Researcher: The target is an EthD domain-containing protein from Hypericibacter: MLKLVVVCHRREGWSRERFRRYFREVHGPLATAIPHVTRYVQNFVEPDEIEGDPPWDAVIEFWFADRAAYDAAWASPEGRRAAGDNPNCMDMARTSWGLVDEVVVRG

The starting minibinder is: EEEIDFVKVYDEFEKLVKDKNLSFKSLYRIAREVLEENGVEPTLSYVAALIFMYYKLNGKPYYPNKSFRELFEELEKEQ

Backbone model:
């Protein structure tokens, strides 16, 4: 199992409301069309009086069976289309990502 | 406000960089040129999007140990 985490910053000039709507309604369908993705989750920031308002706008999670699936997903036409939509809704200079080792300590 | 078809722009970029071992500085310069030739303002976000696609879609090893923001800042210091 291989997991990709993306920490997203919204497109310059966009409100969080516009970003959330676009990401859920336009980008999300493109991402779910990618082959070999076994699970896909969008986590949007909800500011809190006590916990604060983080300096990023969303955390996106992708799950893949293994490295071969991961590579095939991004090489696919659907993967290219989803990646090509990134700059329409995200500030790619500030957005970051990484492969993570998911450890479930309490399930 | 307009959505850009970055797949088309990336395809043009890829033709210039495929099968080459290019520095981040070279990728940055080429990405800006391709964007400009397509009538797209070469913002740092758009340049980053092309370079992201290069690494993700082209099967190249992912060499930067820094964020795009940090890499862009280093390029600006090399005047």
């Amino acid at each position: 199992m291989l997991k990709l985490v993306v920490v997203c910053h919204r497109r310059e000039g966009w409100s969080r409301e516009r970003f959330r709507r676009y990401f859920r309604e336009v980008h999300g369908p493109l991402a779910t069309a990618i082959p070999h993705v076994t699970r896909y989750v969008q986590n949007f920031v909800e500011p809190d009086e006590i916990e604060g308002d983080p300096p990023w706008d969303a955390v996106i999670e992708f799950w893949f069976a293994d490295r071969a699936a991961y590579d095939a997903a991004w090489a696919s036409p659907e993967g290219r289309r989803a990646a090509g939509d990134n700059p329409n809704c995200m500030d790619m200079a500030r957005t970051s990502w990484g492969l993570v080792d998911e450890v479930v300590v309490r399930g | 406000e307009e959505e850009i078809d970055f797949v088309k722009v990336y395809d043009e970029f890829e033709k210039l960089v495929k099968d080459k071992n290019l520095s981040f500085k070279s990728l940055y310069r080429i990405a800006r040129e391709v964007l400009e030739e397509n009538g797209v303002e070469p913002t740092l976000s758009y340049v980053a999007a092309l370079i992201f696609m290069y690494y993700k879609l082209n099967g190249k090893p992912y060499y930067p140990n820094k964020s795009f923001r940090e890499l862009f800042e280093e390029l600006e210091k090399e005047q």

Modeller: All structures and binding effects here are computed estimates that experiments would have to confirm.

Researcher: The first trial is S45N/K56M, both in the binder's helix 3. How does it compare with the start?

Modeller: It is predicted to be neutral, so the start remains the reference. Ser45 hydrogen-bonds to the target backbone at Met90 and Met92, and Asn45 keeps those bonds and adds one to Pro87. Met56 gives up lysine's hydrogen bond to target Tyr70 and rests against Trp74 instead of Trp97. Gains and losses may cancel.

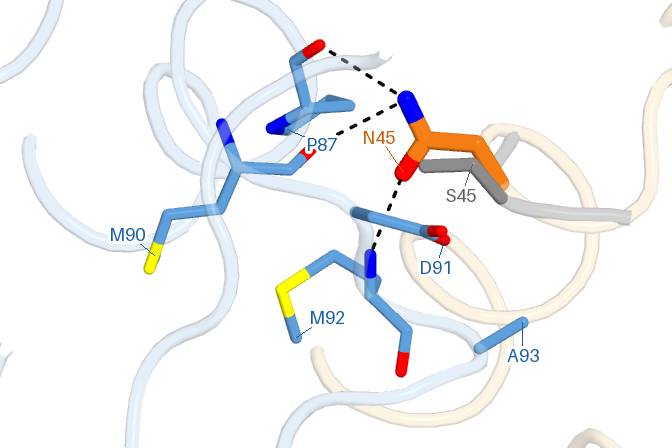
S45N near target Pro87, Met90 and Met92, with the old side chain gray, the new one orange and target residues blue. In every panel, a dashed line is a polar contact in that particular model; the text follows the consensus of the predictions, so the two can differ.

Researcher: What about F52Y/L57T, in the same helix?

Modeller: The prediction is about level. Tyr52 lies against target Met92 and Trp97 just as phenylalanine does. The shorter Thr57 only grazes target Trp74 and Arg80, which leucine covers, at no evident cost.

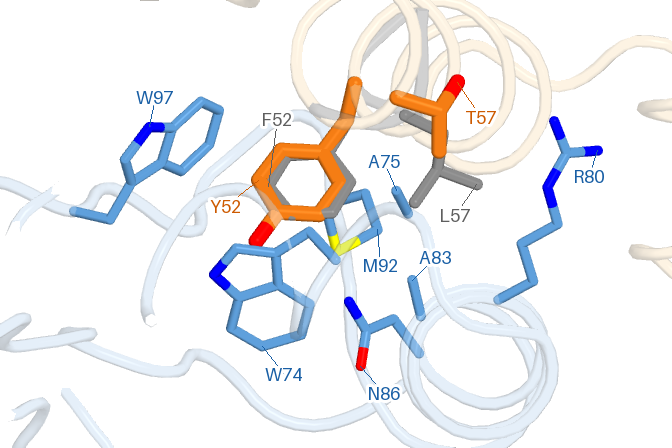
F52Y/L57T among target Trp74, Arg80, Met92 and Trp97.

Researcher: And K56L/K66E?

Modeller: That comes out far behind in the prediction, with no reliable placement of the binder. Leucine cannot make Lys56's hydrogen bond to target Tyr70, but neither can the tolerated methionine. Its branched shape may fit poorly, or the charge reversal may matter, although binder loop residue Lys66 has no lasting target contact.

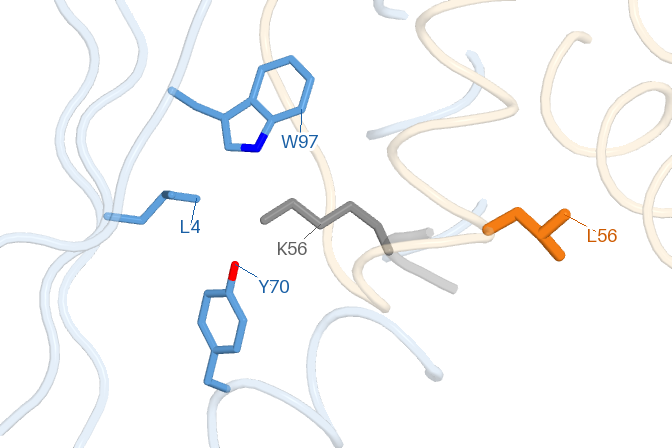
K56L, laid onto the earlier design's pose, beside target Leu4, Tyr70 and Trp97.

Researcher: How does E1L/F6L do, in the binder's opening loop and helix 1?

Modeller: The modelled interface is about as good as before. Leu1 loses glutamate's salt bridge to target Arg18 and just brushes Arg11. Leu6 covers target Gly84 and Pro87 as phenylalanine does, suggesting that this patch needs a hydrophobic partner but not necessarily a ring.

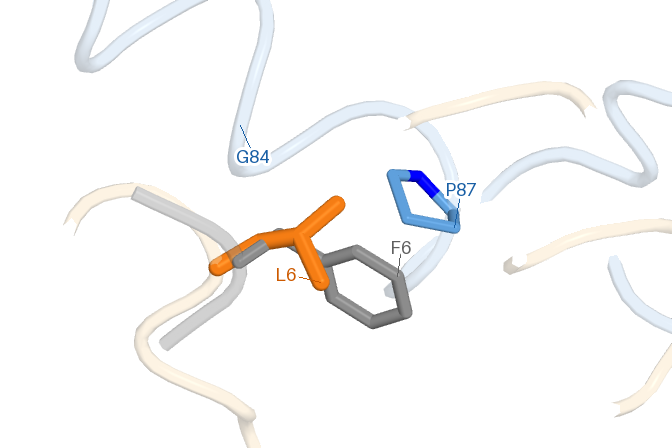
F6L beside target Gly84 and Pro87.

Researcher: What happens with E1K/Y10F?

Modeller: It is predicted to be neutral. Lys1 forfeits the salt bridge to target Arg18 and finds no stable partner. In helix 1, Phe10 keeps tyrosine's contact with target Arg80, and binder Val7 now meets target Arg81. Neither that salt bridge nor the tyrosine hydroxyl seems essential.

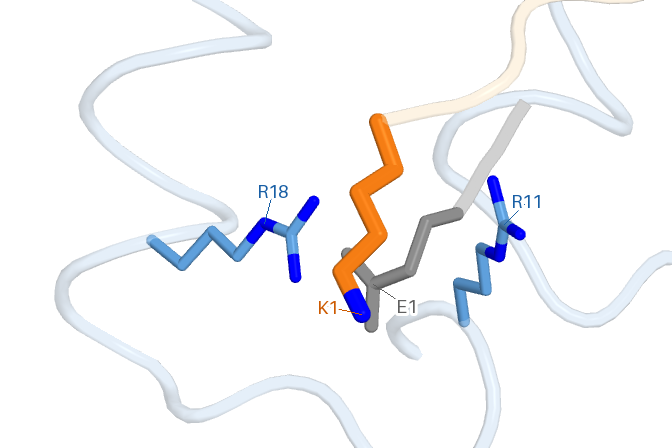
E1K near target Arg11 and Arg18.

Researcher: Next is L44V/S45F/L57Q, all in helix 3.

Modeller: The modelled interface deteriorates sharply, and the binder's position becomes uncertain. In the reference, Leu44 skims target Ala93 and Leu57 covers target Trp74 and Arg80. I suspect Phe45, which is bulky and cannot make serine's side-chain hydrogen bonds to the target backbone, but the changes are not separated.

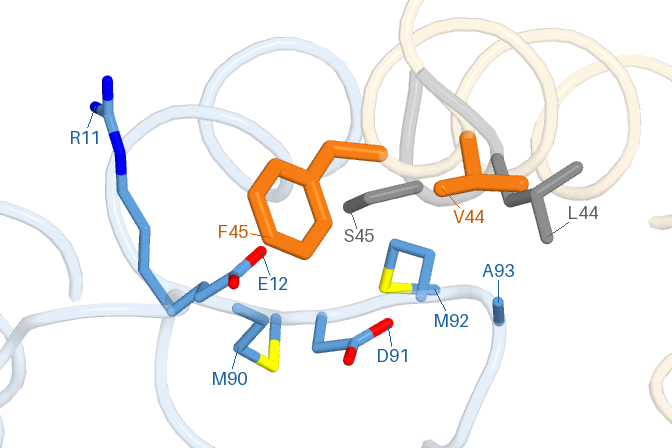
S45F and L44V near target Met90, Asp91, Met92 and Ala93.

Researcher: And S26D/N38H/F52Y?

Modeller: It comes out neither ahead nor behind in the prediction. Binder positions 26 and 38, in helix 2, make no regular target contact before or after. Tyr52 retains the contacts with target Met92 and Trp97, while binder Tyr62 loses touch with Trp97.

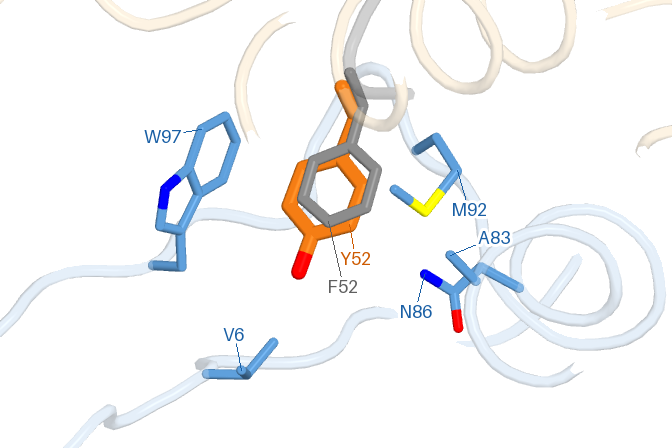
F52Y beside target Met92 and Trp97.

Researcher: What does E1Q/E3L do in the opening loop?

Modeller: It is predicted to bind better and becomes the reference. Leu3 sits against target Tyr22 and Asn88 as glutamate does, and a nonpolar side chain plausibly suits the aromatic ring better. Gln1 loses the salt bridge to target Arg18 and only skims Arg11. Binder Tyr10, Phe68 and Arg69 also lose interactions, so the contacts alone don't explain the gain.

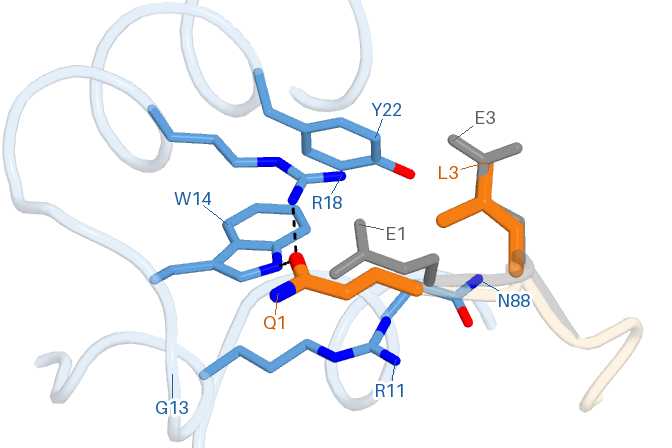
E3L and E1Q near target Arg11, Arg18, Tyr22 and Asn88.

Researcher: From there, how does E2S/A48E/F68V fare?

Modeller: Far behind in the prediction. Ser2 brushes target Arg11 as glutamate does, and Val68, in helix 4, loses a faint contact with target Ala93. Glu48, in helix 3, still meets target Met92, but neighbouring binder Ala49 no longer does. A larger, charged residue against that methionine is a plausible cause.

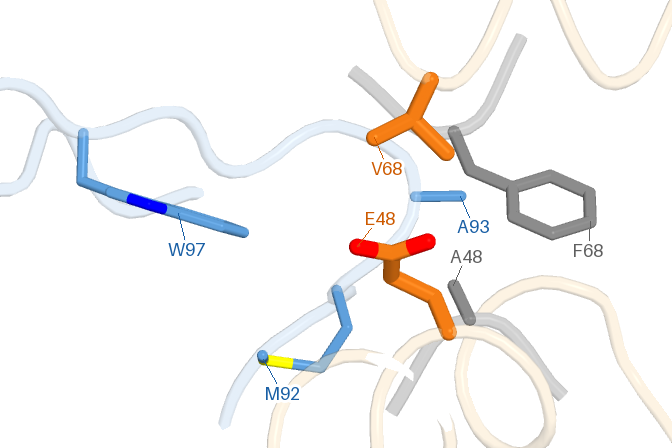
A48E and F68V near target Met92, Ala93 and Trp97.

Researcher: What about E2I/K56R?

Modeller: The pair is predicted to be neutral and is not kept. Position 2 stays in light contact with target Arg11. Arg56 lies against target Trp74, as lysine does in this reference, but lacks the hydrogen bond to Tyr70. Arginine's flat, charged end suits aromatic rings, which may compensate.

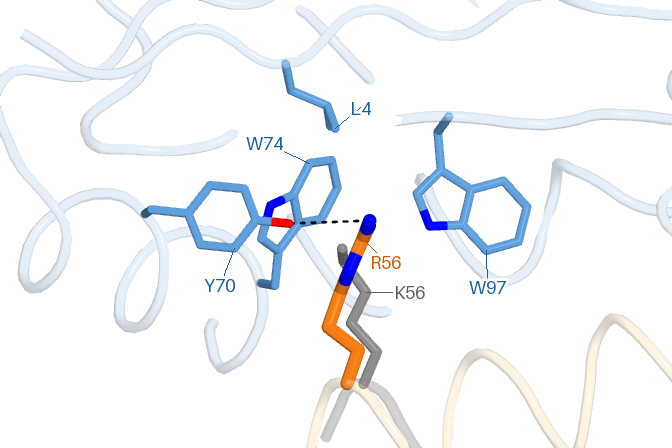
K56R beside target Tyr70, Trp74 and Trp97.

Researcher: And I4H/K56R/R69L?

Modeller: The modelled interface improves, making this the reference. His4 preserves isoleucine's backbone hydrogen bond to target Asn88, and Arg56 again keeps target Trp74 while losing Tyr70. In helix 4, Arg69 only grazes target Ala93, whereas Leu69 settles against target Arg94, possibly helped by removing a like charge. Binder Phe6 and Val7 gain contacts with target Asn88 and Arg81. Since K56R brings no gain alongside E2I, the other changes may matter more.

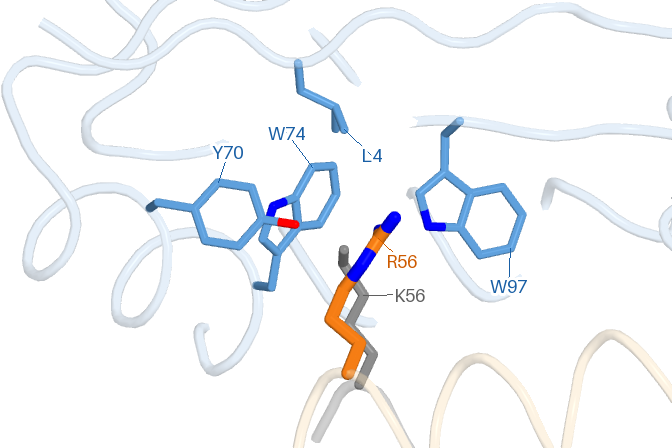
K56R among target Leu4, Tyr70, Trp74 and Trp97.

Researcher: How does E2M/L3V compare?

Modeller: It is predicted to bind about equally well. Met2 keeps Glu2's hydrogen bond to target Arg11, which uses the binder's backbone. Val3 still reaches target Tyr22 and Asn88, so a smaller hydrophobic residue seems adequate.

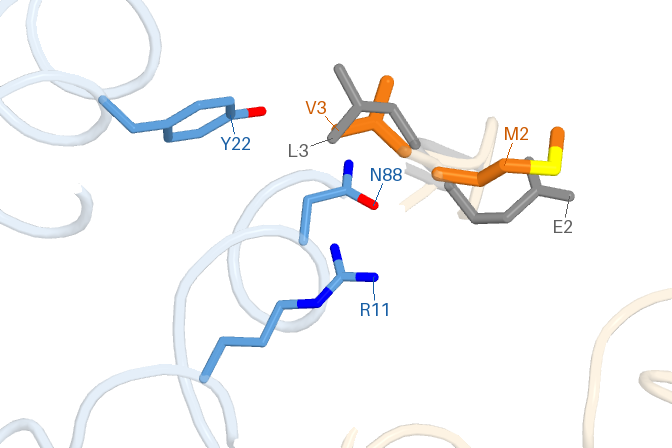
L3V and E2M near target Arg11, Tyr22 and Asn88.

Researcher: What is the outcome for Y10W/S45W?

Modeller: It is predicted to be strongly deleterious, with no dependable bound arrangement. Tyr10 has only slight contact with target Arg80 to lose, but Ser45 is hydrogen-bonded to the backbone of target Met90 and Met92. Together with the Phe45 trial, this suggests that large rings don't fit at position 45, though neither is tested alone.

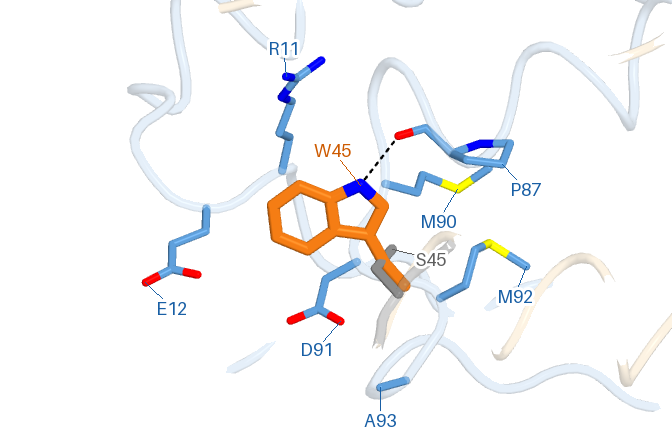
S45W beside target Pro87, Met90, Asp91 and Met92.

Researcher: Then L3Y/A49L/M53Y?

Modeller: That is predicted to bind much worse. Tyr3 keeps target Tyr22 and Asn88. In helix 3, Ala49 fits against target Pro87 and Met92, whereas Leu49 leaves Met92 for Gly84. Tyr53 abandons methionine's contacts with target Ala83 and Gly84 and hydrogen-bonds to Arg80. Binder Phe6 and Val7 lose their recently gained contacts, so the added bulk may be displacing the binder.

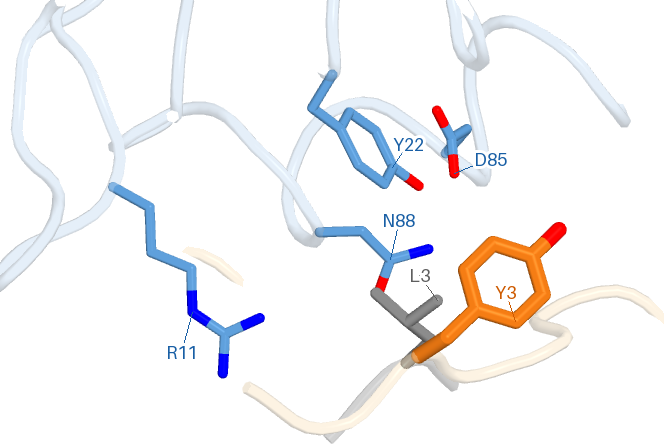
L3Y near target Arg11, Tyr22 and Asn88.

Researcher: What about A48V/A49L?

Modeller: The modelled interface deteriorates greatly. Val48 stays on target Met92, but Leu49 again shifts from Met92 to Gly84. Binder Tyr10 gains contact with target Arg80, while binder Val7 and Leu57 lose target Arg81 and Trp74. The helix probably sits too close to the target here to accept much more than alanine.

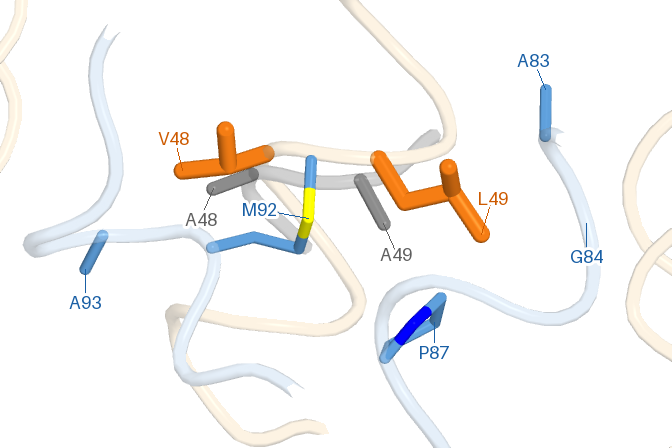
A49L and A48V near target Gly84, Pro87 and Met92.

Researcher: And Y10L/F52Y?

Modeller: It comes out behind in the prediction. Leu10, like tyrosine, only brushes target Arg80, and now Gly84 too. Tyr52 keeps target Trp97 but trades Met92 for a hydrogen bond to the Thr95 backbone. Binder Leu57 loses target Trp74, although binder Glu14 gains a salt bridge to target Arg80. F52Y is tolerated in earlier designs, so Leu10 or the altered context may be responsible.

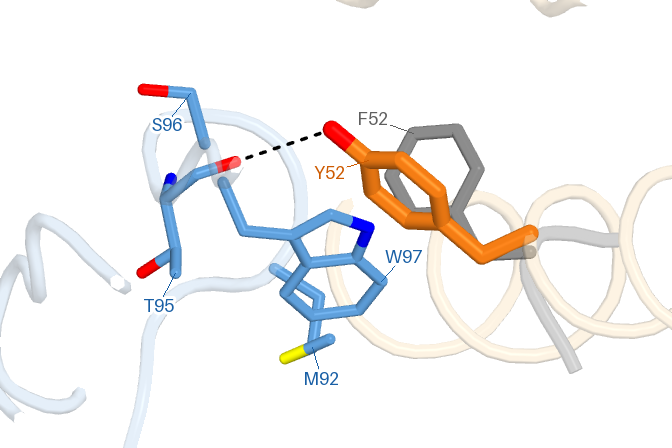
F52Y beside target Met92, Thr95 and Trp97.

Researcher: How does Q1D/S67T do, both in binder loops?

Modeller: It is predicted to be beneficial and becomes the reference. Gln1 only grazes target Arg11 and Arg18, whereas Asp1 lies against Arg18 and forms a salt bridge. Thr67 lightly touches target Ala93 and Arg94, where serine has no consistent contact. Binder Leu57 gains target Arg80, and binder Phe68 gains target Ala93 and Trp97. The charge pairing may help, but earlier designs lose it without penalty, so the credit is uncertain.

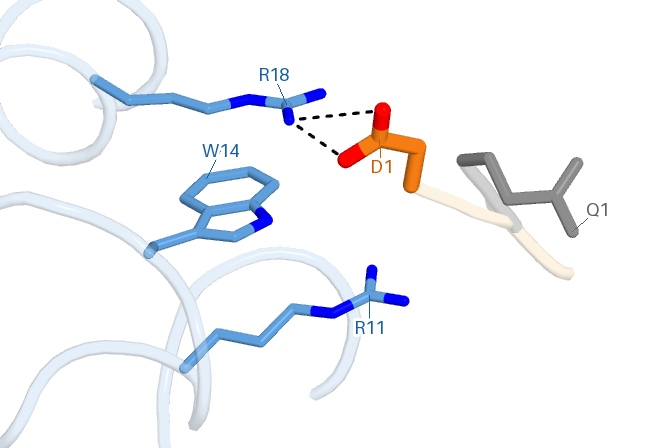
Q1D beside target Arg11, Trp14 and Arg18.

Researcher: What happens with R56L/L57Q/Y62P?

Modeller: It is predicted to bind worse. Leu56 still touches target Trp74, but without arginine's charge beside the ring. Gln57 replaces leucine's packing with hydrogen bonds to target Arg80 and the Trp74 backbone. In the following loop, Pro62 loses tyrosine's contact with target Trp97. The new polar bonds apparently don't repay what is lost.

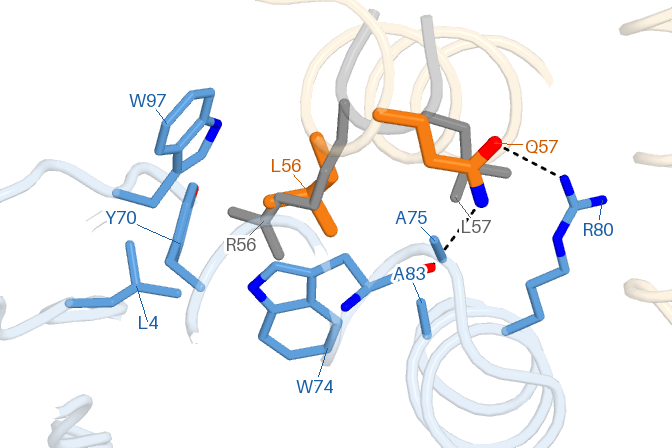
R56L/L57Q among target Trp74, Arg80 and Trp97.

Researcher: And M53F/R56L?

Modeller: This comes out behind in the prediction. Phe53 moves from target Ala83 and Gly84 to Arg80, which binder Leu57 loses, while binder Tyr10 takes over the vacated patch. Leu56 stays against target Trp74. Both rings tried at position 53 leave methionine's site, suggesting a poor fit, but every design with Leu56 also falls behind, so either change could be responsible.

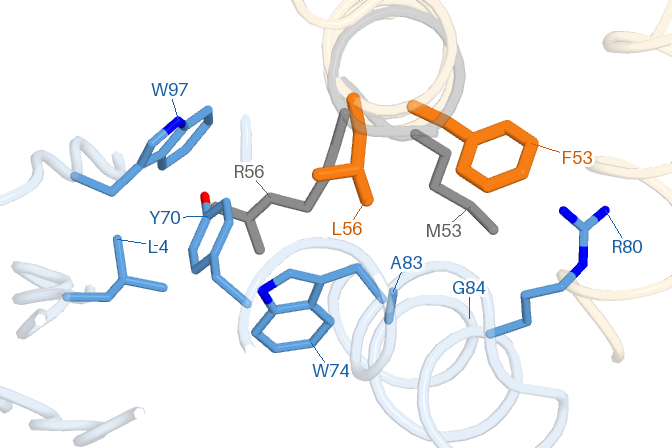
M53F/R56L among target Trp74, Arg80, Ala83 and Gly84.

Researcher: Which design is best overall?

Modeller: The reference from the Q1D/S67T trial. It carries E1D/E3L/I4H/K56R/S67T/R69L relative to the start and is predicted to bind far better, with a confidently modelled interface.

Its sequence is: DELHDFVKVYDEFEKLVKDKNLSFKSLYRIAREVLEENGVEPTLSYVAALIFMYYRLNGKPYYPNKTFLELFEELEKEQ

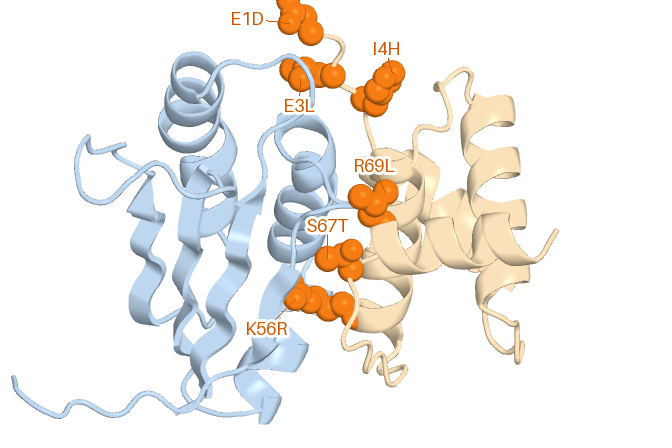
The whole final complex, with the target pale blue, the binder pale orange and side chains that differ from the start as orange spheres.

Researcher: What does this target want from a binder?

Modeller: The predictions favor a close-fitting helix 3. It has a small hydrogen-bonding residue, serine or asparagine, at 45 for the target backbone around Met90 and Met92, and alanines at 48 and 49 against target Met92 and Pro87. Phe52 covers target Met92 and Trp97, flexible Met53 lies over target Ala83 and Gly84, and Arg56 and Leu57 meet target Trp74.

Around that core, they favor aspartate at binder position 1 for target Arg18, a hydrophobic residue at 3 for target Tyr22, and another at 6 for target Gly84 and Pro87. Binder Asp11 pairs with target Arg80, binder Tyr62 and Phe68 flank target Trp97, and uncharged Leu69 sits by target Arg94. Binder positions 2 and 4 hydrogen-bond through their backbones and accept different side chains.

The predictions argue against rings at 45 or 53, larger or charged residues at 48, leucine at 49 or 56, and glutamine at 57. Each of those is tried only alongside other changes, so these cautions are inferences.